Biochemist: A protein surface rich in glutamate and lysine is comfortable in water, so a binder has to repay every charge it buries. How might a nanobody manage that on this archaeal YbaK/aminoacyl-tRNA synthetase-associated domain-containing protein?

Target: MGLEEVIESLGGEMINVGKPVKTVAQAVKATGVSPRQIIKSLVLISEKGPILAIVDGESKVSLEKIKQHFGEVRLATPEEVKEITGFEVGGVPPVGINIKTIVDPKVLENEFVIGGGGRIDKLCKLSPKKIVEYQKAEIIEIRE

Starting nanobody: EVQLVESGGGLVQAGGSLRLSCVASGISFENGVAAWYRQPPGNERDWVATIMSSSISYADSVKGRFTVSRDNAKNTLYLQMNSLEPEDTATYYCWDGDNRIWGQGTLVTVSS

This is the structural model for those sequences.
């Protein structure tokens, strides 16, 4: 099932921005939502394998907190992101990647969130509850 | 019409236990997302725990000491707090994620 089909099956929507949207600020400008409704999907390399870490757009991820759960961890390189996920950095979606997924509880405070849509010029709109359910994500406090 | 009412807060000595309740009216905790937060004096609100369907997640600082449970018949969410320490002093808030509603909070003071 392709990414757009997965998103739609979860009651979500793909948004074609028509120009690059790589930052939280750009996503806010394109959609008009609050920065807290933007999510960042980060690919990390840990001793236990790759991790998809999801935090809100107002927060920074804490590698120290993630280390407490998963051992030594680092941000994946752009090449590793593409190899692991099939997506480019800046377009990584919050669903459709079959790796260990962790979500910060602040993300769940939103009715809906805006994340990467699989390409740098696309976004997706999804319920964070659906993200957690679909990815079988663990809720862990991972923001600074 | 929709409201959350926390109760069970109070003064307790370190090492003690306390059970907080959050009664919902106008909504149901069943099948929804609900959470406990706390706000220490002079600090920002901290996440304590989230219940989502049958899955419960806890902040590292309370894991093993605090337990969330739910009574669907009473539409009530509980926070059992054991082995309390002075750093647990805070106003504790119940939150419903489906309606994005906060309770008014219940104060817990843990003395040494």
């Amino acid at each position: 099932m392709g990414l757009e089909e997965v998103i739609e099956s979860l009651g979500g929507e793909m948004i074609n921005v028509g120009k690059p949207v790589k930052t939280v600020a750009q996503a806010v400008k394109a959609t008009g939502v609050s920065p807290r409704q933007i999510i960042k999907s980060l690919v990390l390399i840990s001793e236990k394998g790759p991790i998809l870490a999801i935090v809100d757009g107002e927060s920074k991820v804490s590698l120290e907190k993630i280390k407490q759960h998963f051992g030594e961890v680092r941000l994946a390189t752009p090449e590793e992101v593409k190899e692991i996920t099939g997506f480019e950095v800046g377009g990584v979606p919050p669903v459709g990647i079959n790796i260990k997924t962790i979500v910060d509880p602040k993300v769940l405070e939103n009715e809906f969130v805006i994340g990467g849509g699989g390409r740098i010029d696309k976004l997706c709109k999804l319920s964070p509850k659906k993200i957690v359910e679909y990815q079988k994500a663990e809720i862990i406090e991972i923001r600074e | 019409e929709v409201q959350l009412v926390e109760s069970g807060g109070g003064l307790v000595q370190a090492g003690g236990s306390l059970r907080l309740s959050c009664v919902a009216s106008g909504i149901s905790f069943e099948n929804g997302v609900a959470a406990w937060y706390r706000q220490p004096p002079g600090n920002e609100r901290d996440w304590v725990a989230t219940i989502m369907s049958s899955s419960i997640s806890y902040a590292d600082s309370v894991k093993g000491r605090f337990t969330v449970s739910r009574d669907n018949a009473k539409n009530t969410l509980y926070l059992q707090m054991n082995s309390l320490e002075p750093e647990d002093t805070a106003t504790y808030y119940c939150w419903d994620g489906d309606n994005r509603i906060w309770g008014q909070g219940t104060l817990v003071t843990v003395s040494s």

Structural biologist: In principle, by pairing charges and covering nonpolar patches. Every structure and binding effect here is computed, with nothing measured. Numbering runs sequentially along each chain, without an antibody scheme, and the parent is the best design so far.

Biochemist: The starting nanobody has no reliable pose, so its contacts are unknown. What does S57R/A59Q in CDR2 do?

Structural biologist: This mutant is predicted to bind more weakly and is dropped. Its placement is also uncertain, leaving no contacts to explain why.

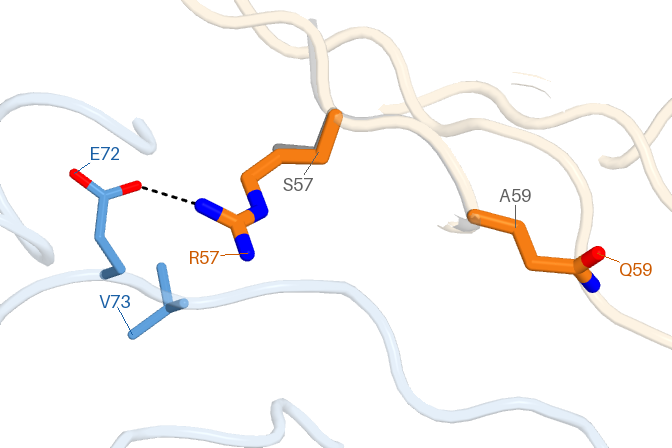
S57R/A59Q near target E72 and V73, with the parent laid onto the mutant's pose; old side chains are gray, new ones orange and target residues blue. Only one of the repeated predictions is pictured each time, with dashes for its possible hydrogen bonds; a bond that most other predictions lack is treated as absent in the text.

Biochemist: And V33Q/M52R/S57V, across CDR1 and CDR2, again with no known contacts?

Structural biologist: Weaker binding is predicted, still without a dependable pose. The parent stays.

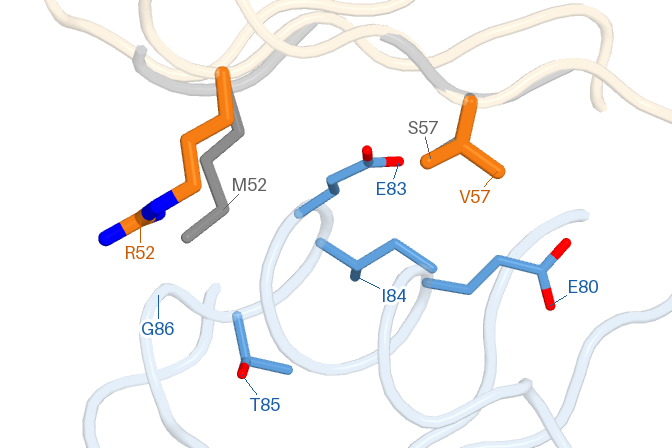
M52R/S57V near target E80, E83, I84, T85 and G86, with the parent laid onto the mutant's pose.

Biochemist: What about V33L alone, at that same CDR1 position?

Structural biologist: It is predicted to bind far more tightly and becomes the parent. A credible pose appears, with L33 just grazing target K129. So light a contact hardly explains the gain, though leucine's longer reach may help the loop settle.

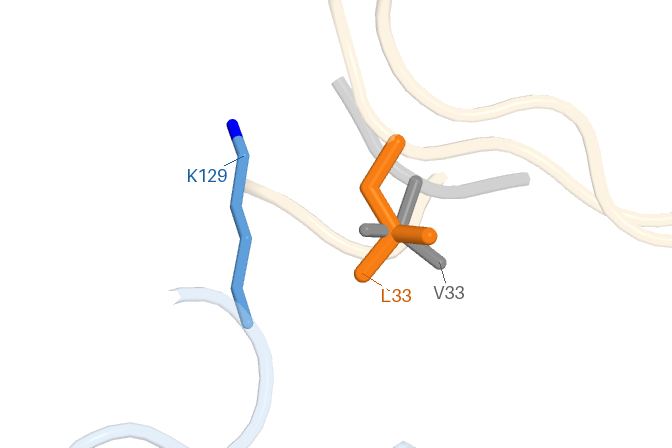
V33L beside target K129.

Biochemist: L33 grazes K129, and R100 in CDR3 lies against target E111 in a salt bridge. How does L33Y/R100V fare?

Structural biologist: It is predicted to bind much more weakly, and the pose dissolves. Tyrosine may be too bulky, and valine cannot pair with glutamate, but the effects are inseparable. We keep the parent.

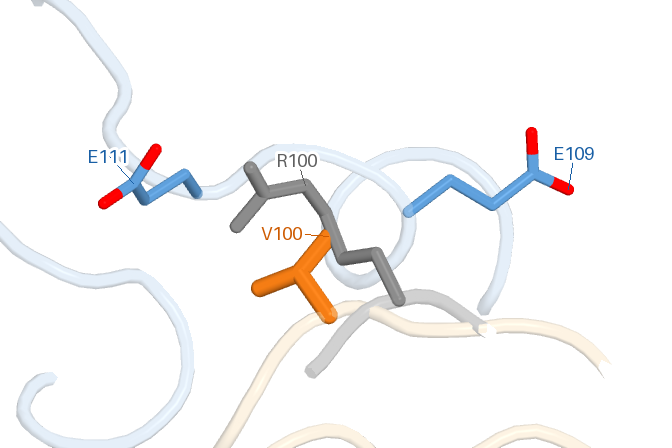
R100V with target E109 and E111.

Biochemist: Take N31S/S57T. N31 in CDR1 brushes target K129, while S57 rests on target I139.

Structural biologist: The mutant is expected to bind more weakly and is set aside. T57 still meets I139, but S31 makes no lasting contact. The shorter serine may fall short of the target, although either change could be responsible.

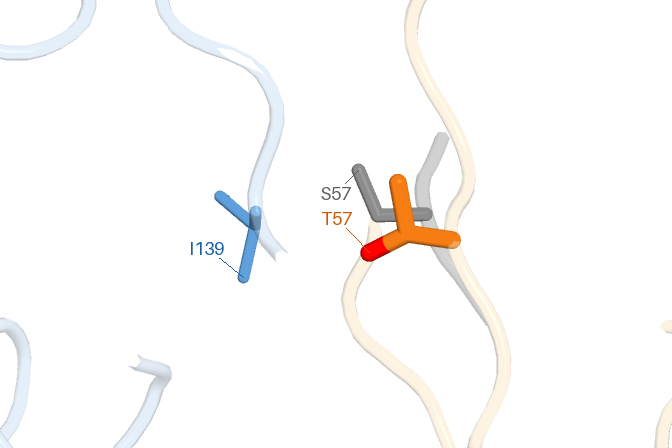
S57T beside target I139.

Biochemist: W95 in CDR3 packs against target E109. What happens with W95R?

Structural biologist: Binding is predicted to be weaker, so tryptophan stays. R95 still packs on E109 and hydrogen-bonds to its backbone, and binder L33 gains contact with target L108. Yet no salt bridge forms, so perhaps arginine pays to shed water without replacing the ring's broad surface.

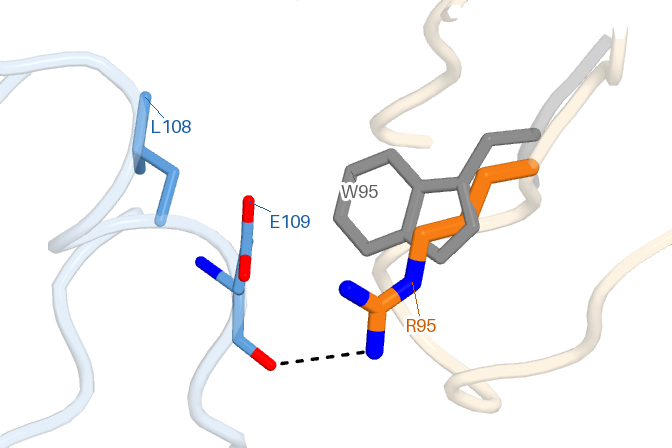
W95R with target L108 and E109.

Biochemist: In CDR3, D98 forms a salt bridge with target K129, and R100 with E111. What of D98V/R100E?

Structural biologist: Far weaker binding is predicted, with no trustworthy pose, and the parent stands. Valine removes one charge pair, while glutamate would put like charges together at the other. Either could plausibly do the damage.

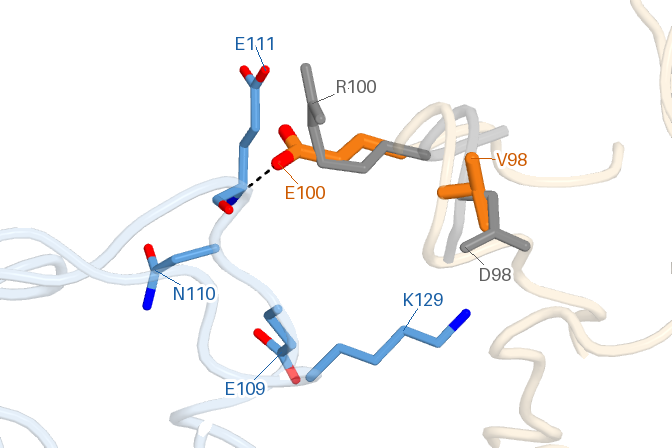
D98V/R100E with target E109, N110, E111 and K129.

Biochemist: S55 in CDR2 has no steady partner, and R100 has its bridge to E111. How about S55R/R100N?

Structural biologist: This one is predicted to bind more tightly, and both changes carry forward. R55 hydrogen-bonds to the backbone of target A137, while N100 makes no steady contact. Arginine's long, hydrogen-donating side chain suits an exposed loop carbonyl, which may account for the gain. The E111 bridge appears dispensable, at least alongside R55.

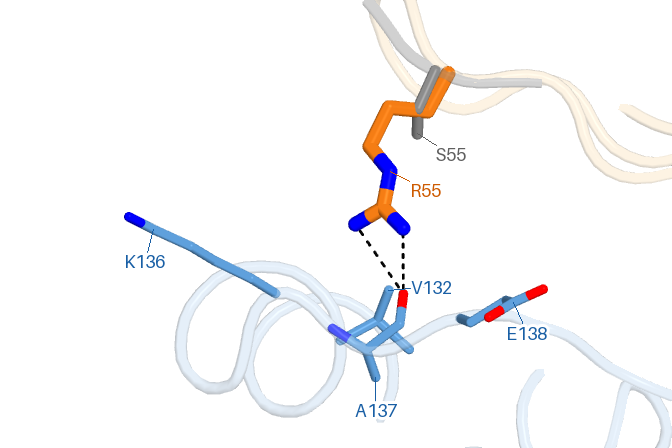
S55R with target V132, K136, A137 and E138.

Biochemist: G32 in CDR1 only skims K129, and G97 in CDR3 has no lasting contact. What does G32N/G97F give?

Structural biologist: Tighter predicted binding, and a new parent. F97 packs against target L108, P128 and K129, whereas N32 still only skims K129. Binder L33 now packs on K129 too, and framework Y37 on E109. Meanwhile W95 leaves E109, and framework D60 comes near the like charge of target E141. The ring probably helps by covering leucine, proline and the lysine's hydrocarbon stem, though N32 may contribute.

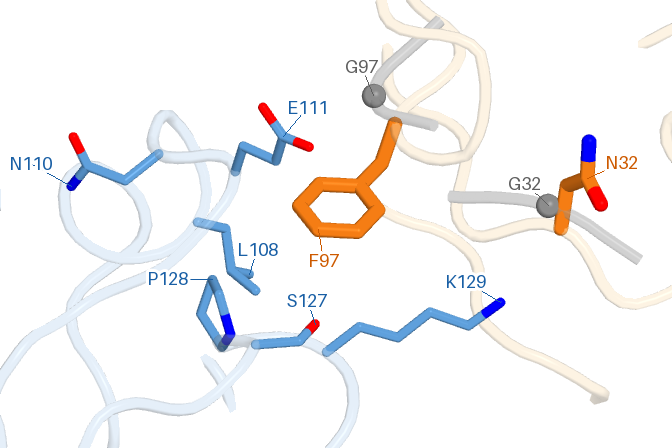
G32N/G97F with target L108, N110, E111, S127, P128 and K129.

Biochemist: Consider A34L/M52L/S57M. A34 in CDR1 has no steady contact, M52 lies on target K129, V132 and E133, and S57 on I139.

Structural biologist: The trio is predicted to bind more tightly and is adopted. L52 keeps V132 and E133 but releases K129, M57 spans the target's strand at E138 and I139, and L34 has no steady target contact. The close approach of D60 to E141 also disappears. Wider nonpolar coverage and less repulsion are plausible reasons, but no single change can take the credit.

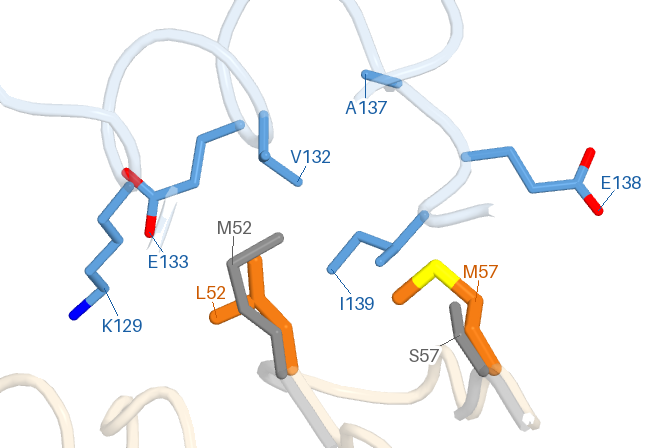
M52L/S57M with target K129, V132, E133, A137, E138 and I139.

Biochemist: L52 sits on V132 and E133. R55 now packs on target K136 and bonds to the backbone of K136 and A137, while D98 packs and pairs with K129. What about L52I/R55S/D98N?

Structural biologist: The prediction is much weaker binding and no reliable pose, so the parent is retained. Serine is probably too short for those backbone bonds, asparagine lacks the charge, and isoleucine branches closer to the main chain. Any of these could matter.

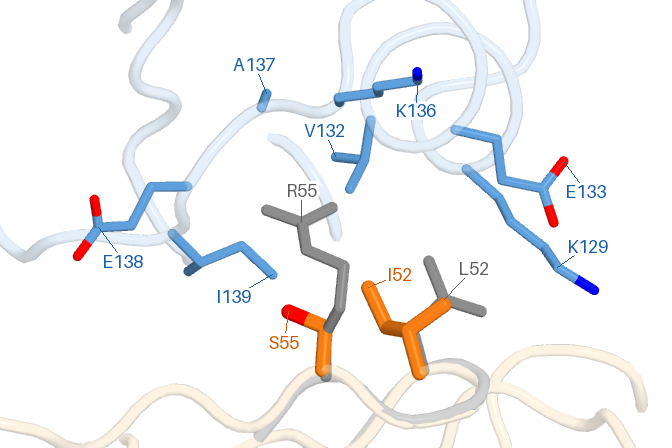
L52I/R55S with target K129, V132, E133, K136, A137, E138 and I139, the mutant laid onto the parent's pose.

Biochemist: And F97G/D98Y, where F97 covers L108, P128 and K129, and D98 pairs with K129?

Structural biologist: It is predicted to bind far more weakly and is discarded. No convincing pose remains. A ring at 98 apparently cannot make up for losing both the ring at 97 and the salt bridge.

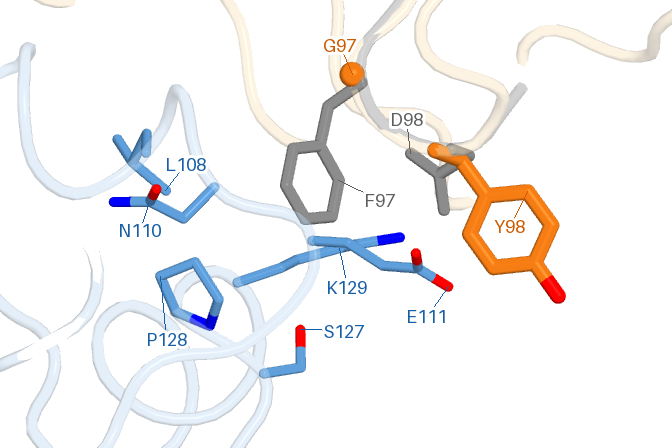
F97G/D98Y with target L108, N110, E111, S127, P128 and K129, the mutant laid onto the parent's pose.

Biochemist: N31 now hydrogen-bonds to K129 through its own backbone, and F97 covers the same patch. How does N31D/F97G compare?

Structural biologist: Again much weaker binding is predicted, and the parent holds. D31 keeps the backbone bond, but G97 has no steady contact. Binder L52 picks up K129 and W95 returns to E109, while R55 loses its bond to K136. Since position 31 keeps its contact, the missing ring is the likelier cause, though it is not isolated.

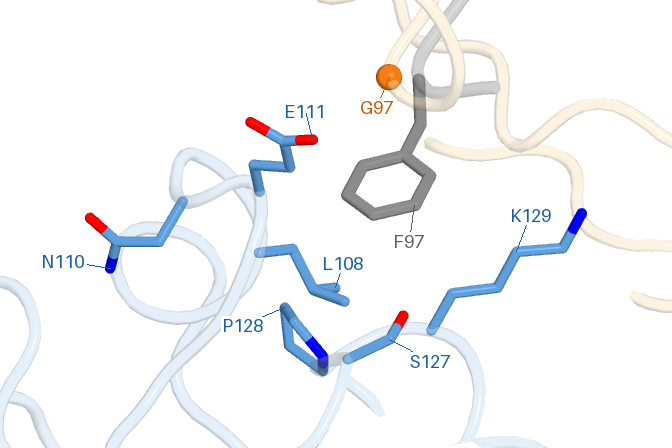
F97G with target L108, N110, E111, S127, P128 and K129.

Biochemist: What about N31K/L33F? N31 has that backbone bond, and L33 packs on L108 and K129.

Structural biologist: This mutant is predicted to bind much more weakly and is not kept. F33 retains both contacts and adds I139, but K31 only grazes K129, and R55 loses its packing and hydrogen bond with K136. The larger ring may shift the binder, or the new lysine may be repelled by K129.

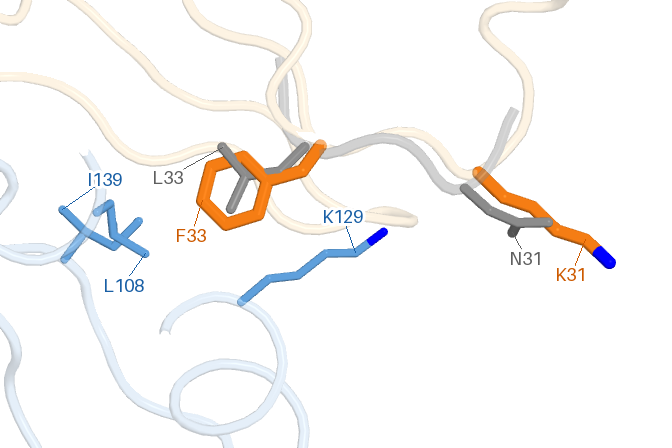
N31K/L33F with target L108, K129 and I139.

Biochemist: R55 holds the K136 and A137 backbone, and D98 pairs with K129. What does R55L/D98T do?

Structural biologist: Far weaker binding is predicted, and the pose is lost. Leucine's side chain cannot donate hydrogen bonds and threonine is uncharged, so two polar anchors presumably go together. The parent stays.

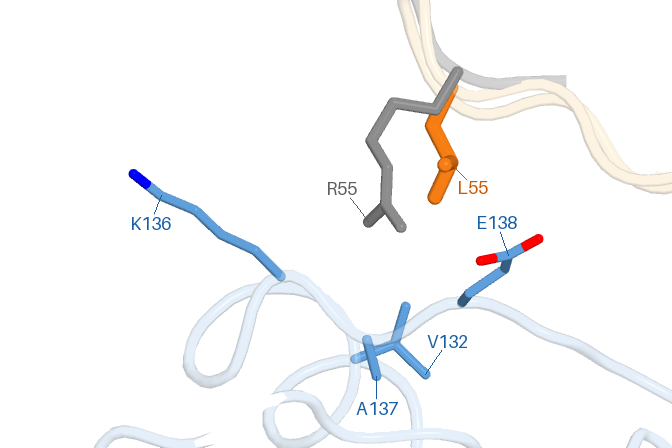
R55L with target V132, K136, A137 and E138, the mutant laid onto the parent's pose.

Biochemist: Which design comes out best overall?

Structural biologist: The one carrying G32N/V33L/A34L/M52L/S55R/S57M/G97F/R100N. It has a confidently modelled interface and is predicted to bind far more tightly than the start.

Final nanobody: EVQLVESGGGLVQAGGSLRLSCVASGISFENNLLAWYRQPPGNERDWVATILSSRIMYADSVKGRFTVSRDNAKNTLYLQMNSLEPEDTATYYCWDFDNNIWGQGTLVTVSS

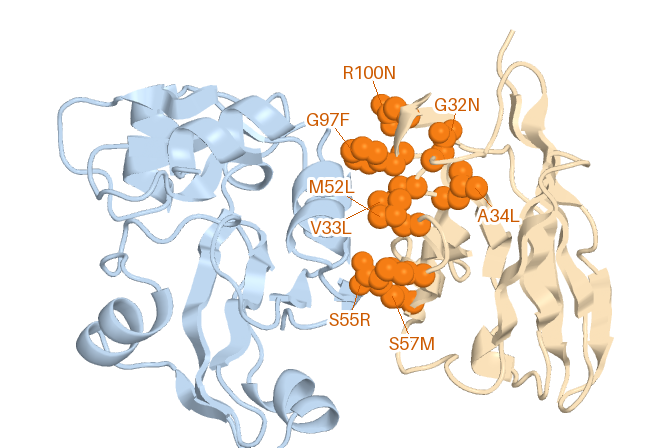
The whole final complex, with the target pale blue, the binder pale orange and side chains that differ from the start as orange spheres.

Biochemist: So what does this target want from a binder?

Structural biologist: The predictions favor surrounding target K129, with leucine at binder position 33 and phenylalanine at 97 packing on it and L108, aspartate at 98 meeting its charge, and the backbone of N31 bonding to it. In CDR2 they favor leucine at 52 over V132 and E133, methionine at 57 and T50 over I139, and arginine at 55 reaching the K136 and A137 backbone. The framework completes the interface, with Y37 hydrogen-bonding to target E109, D60 to H69, and W47 lying on P105, I139 and E141.

They disfavor arginine at 95. Aromatic rings at 33, serine or leucine at 55, a return to glycine at 97 and loss of the charge at 98 also look best avoided, though each of those appears only alongside other changes.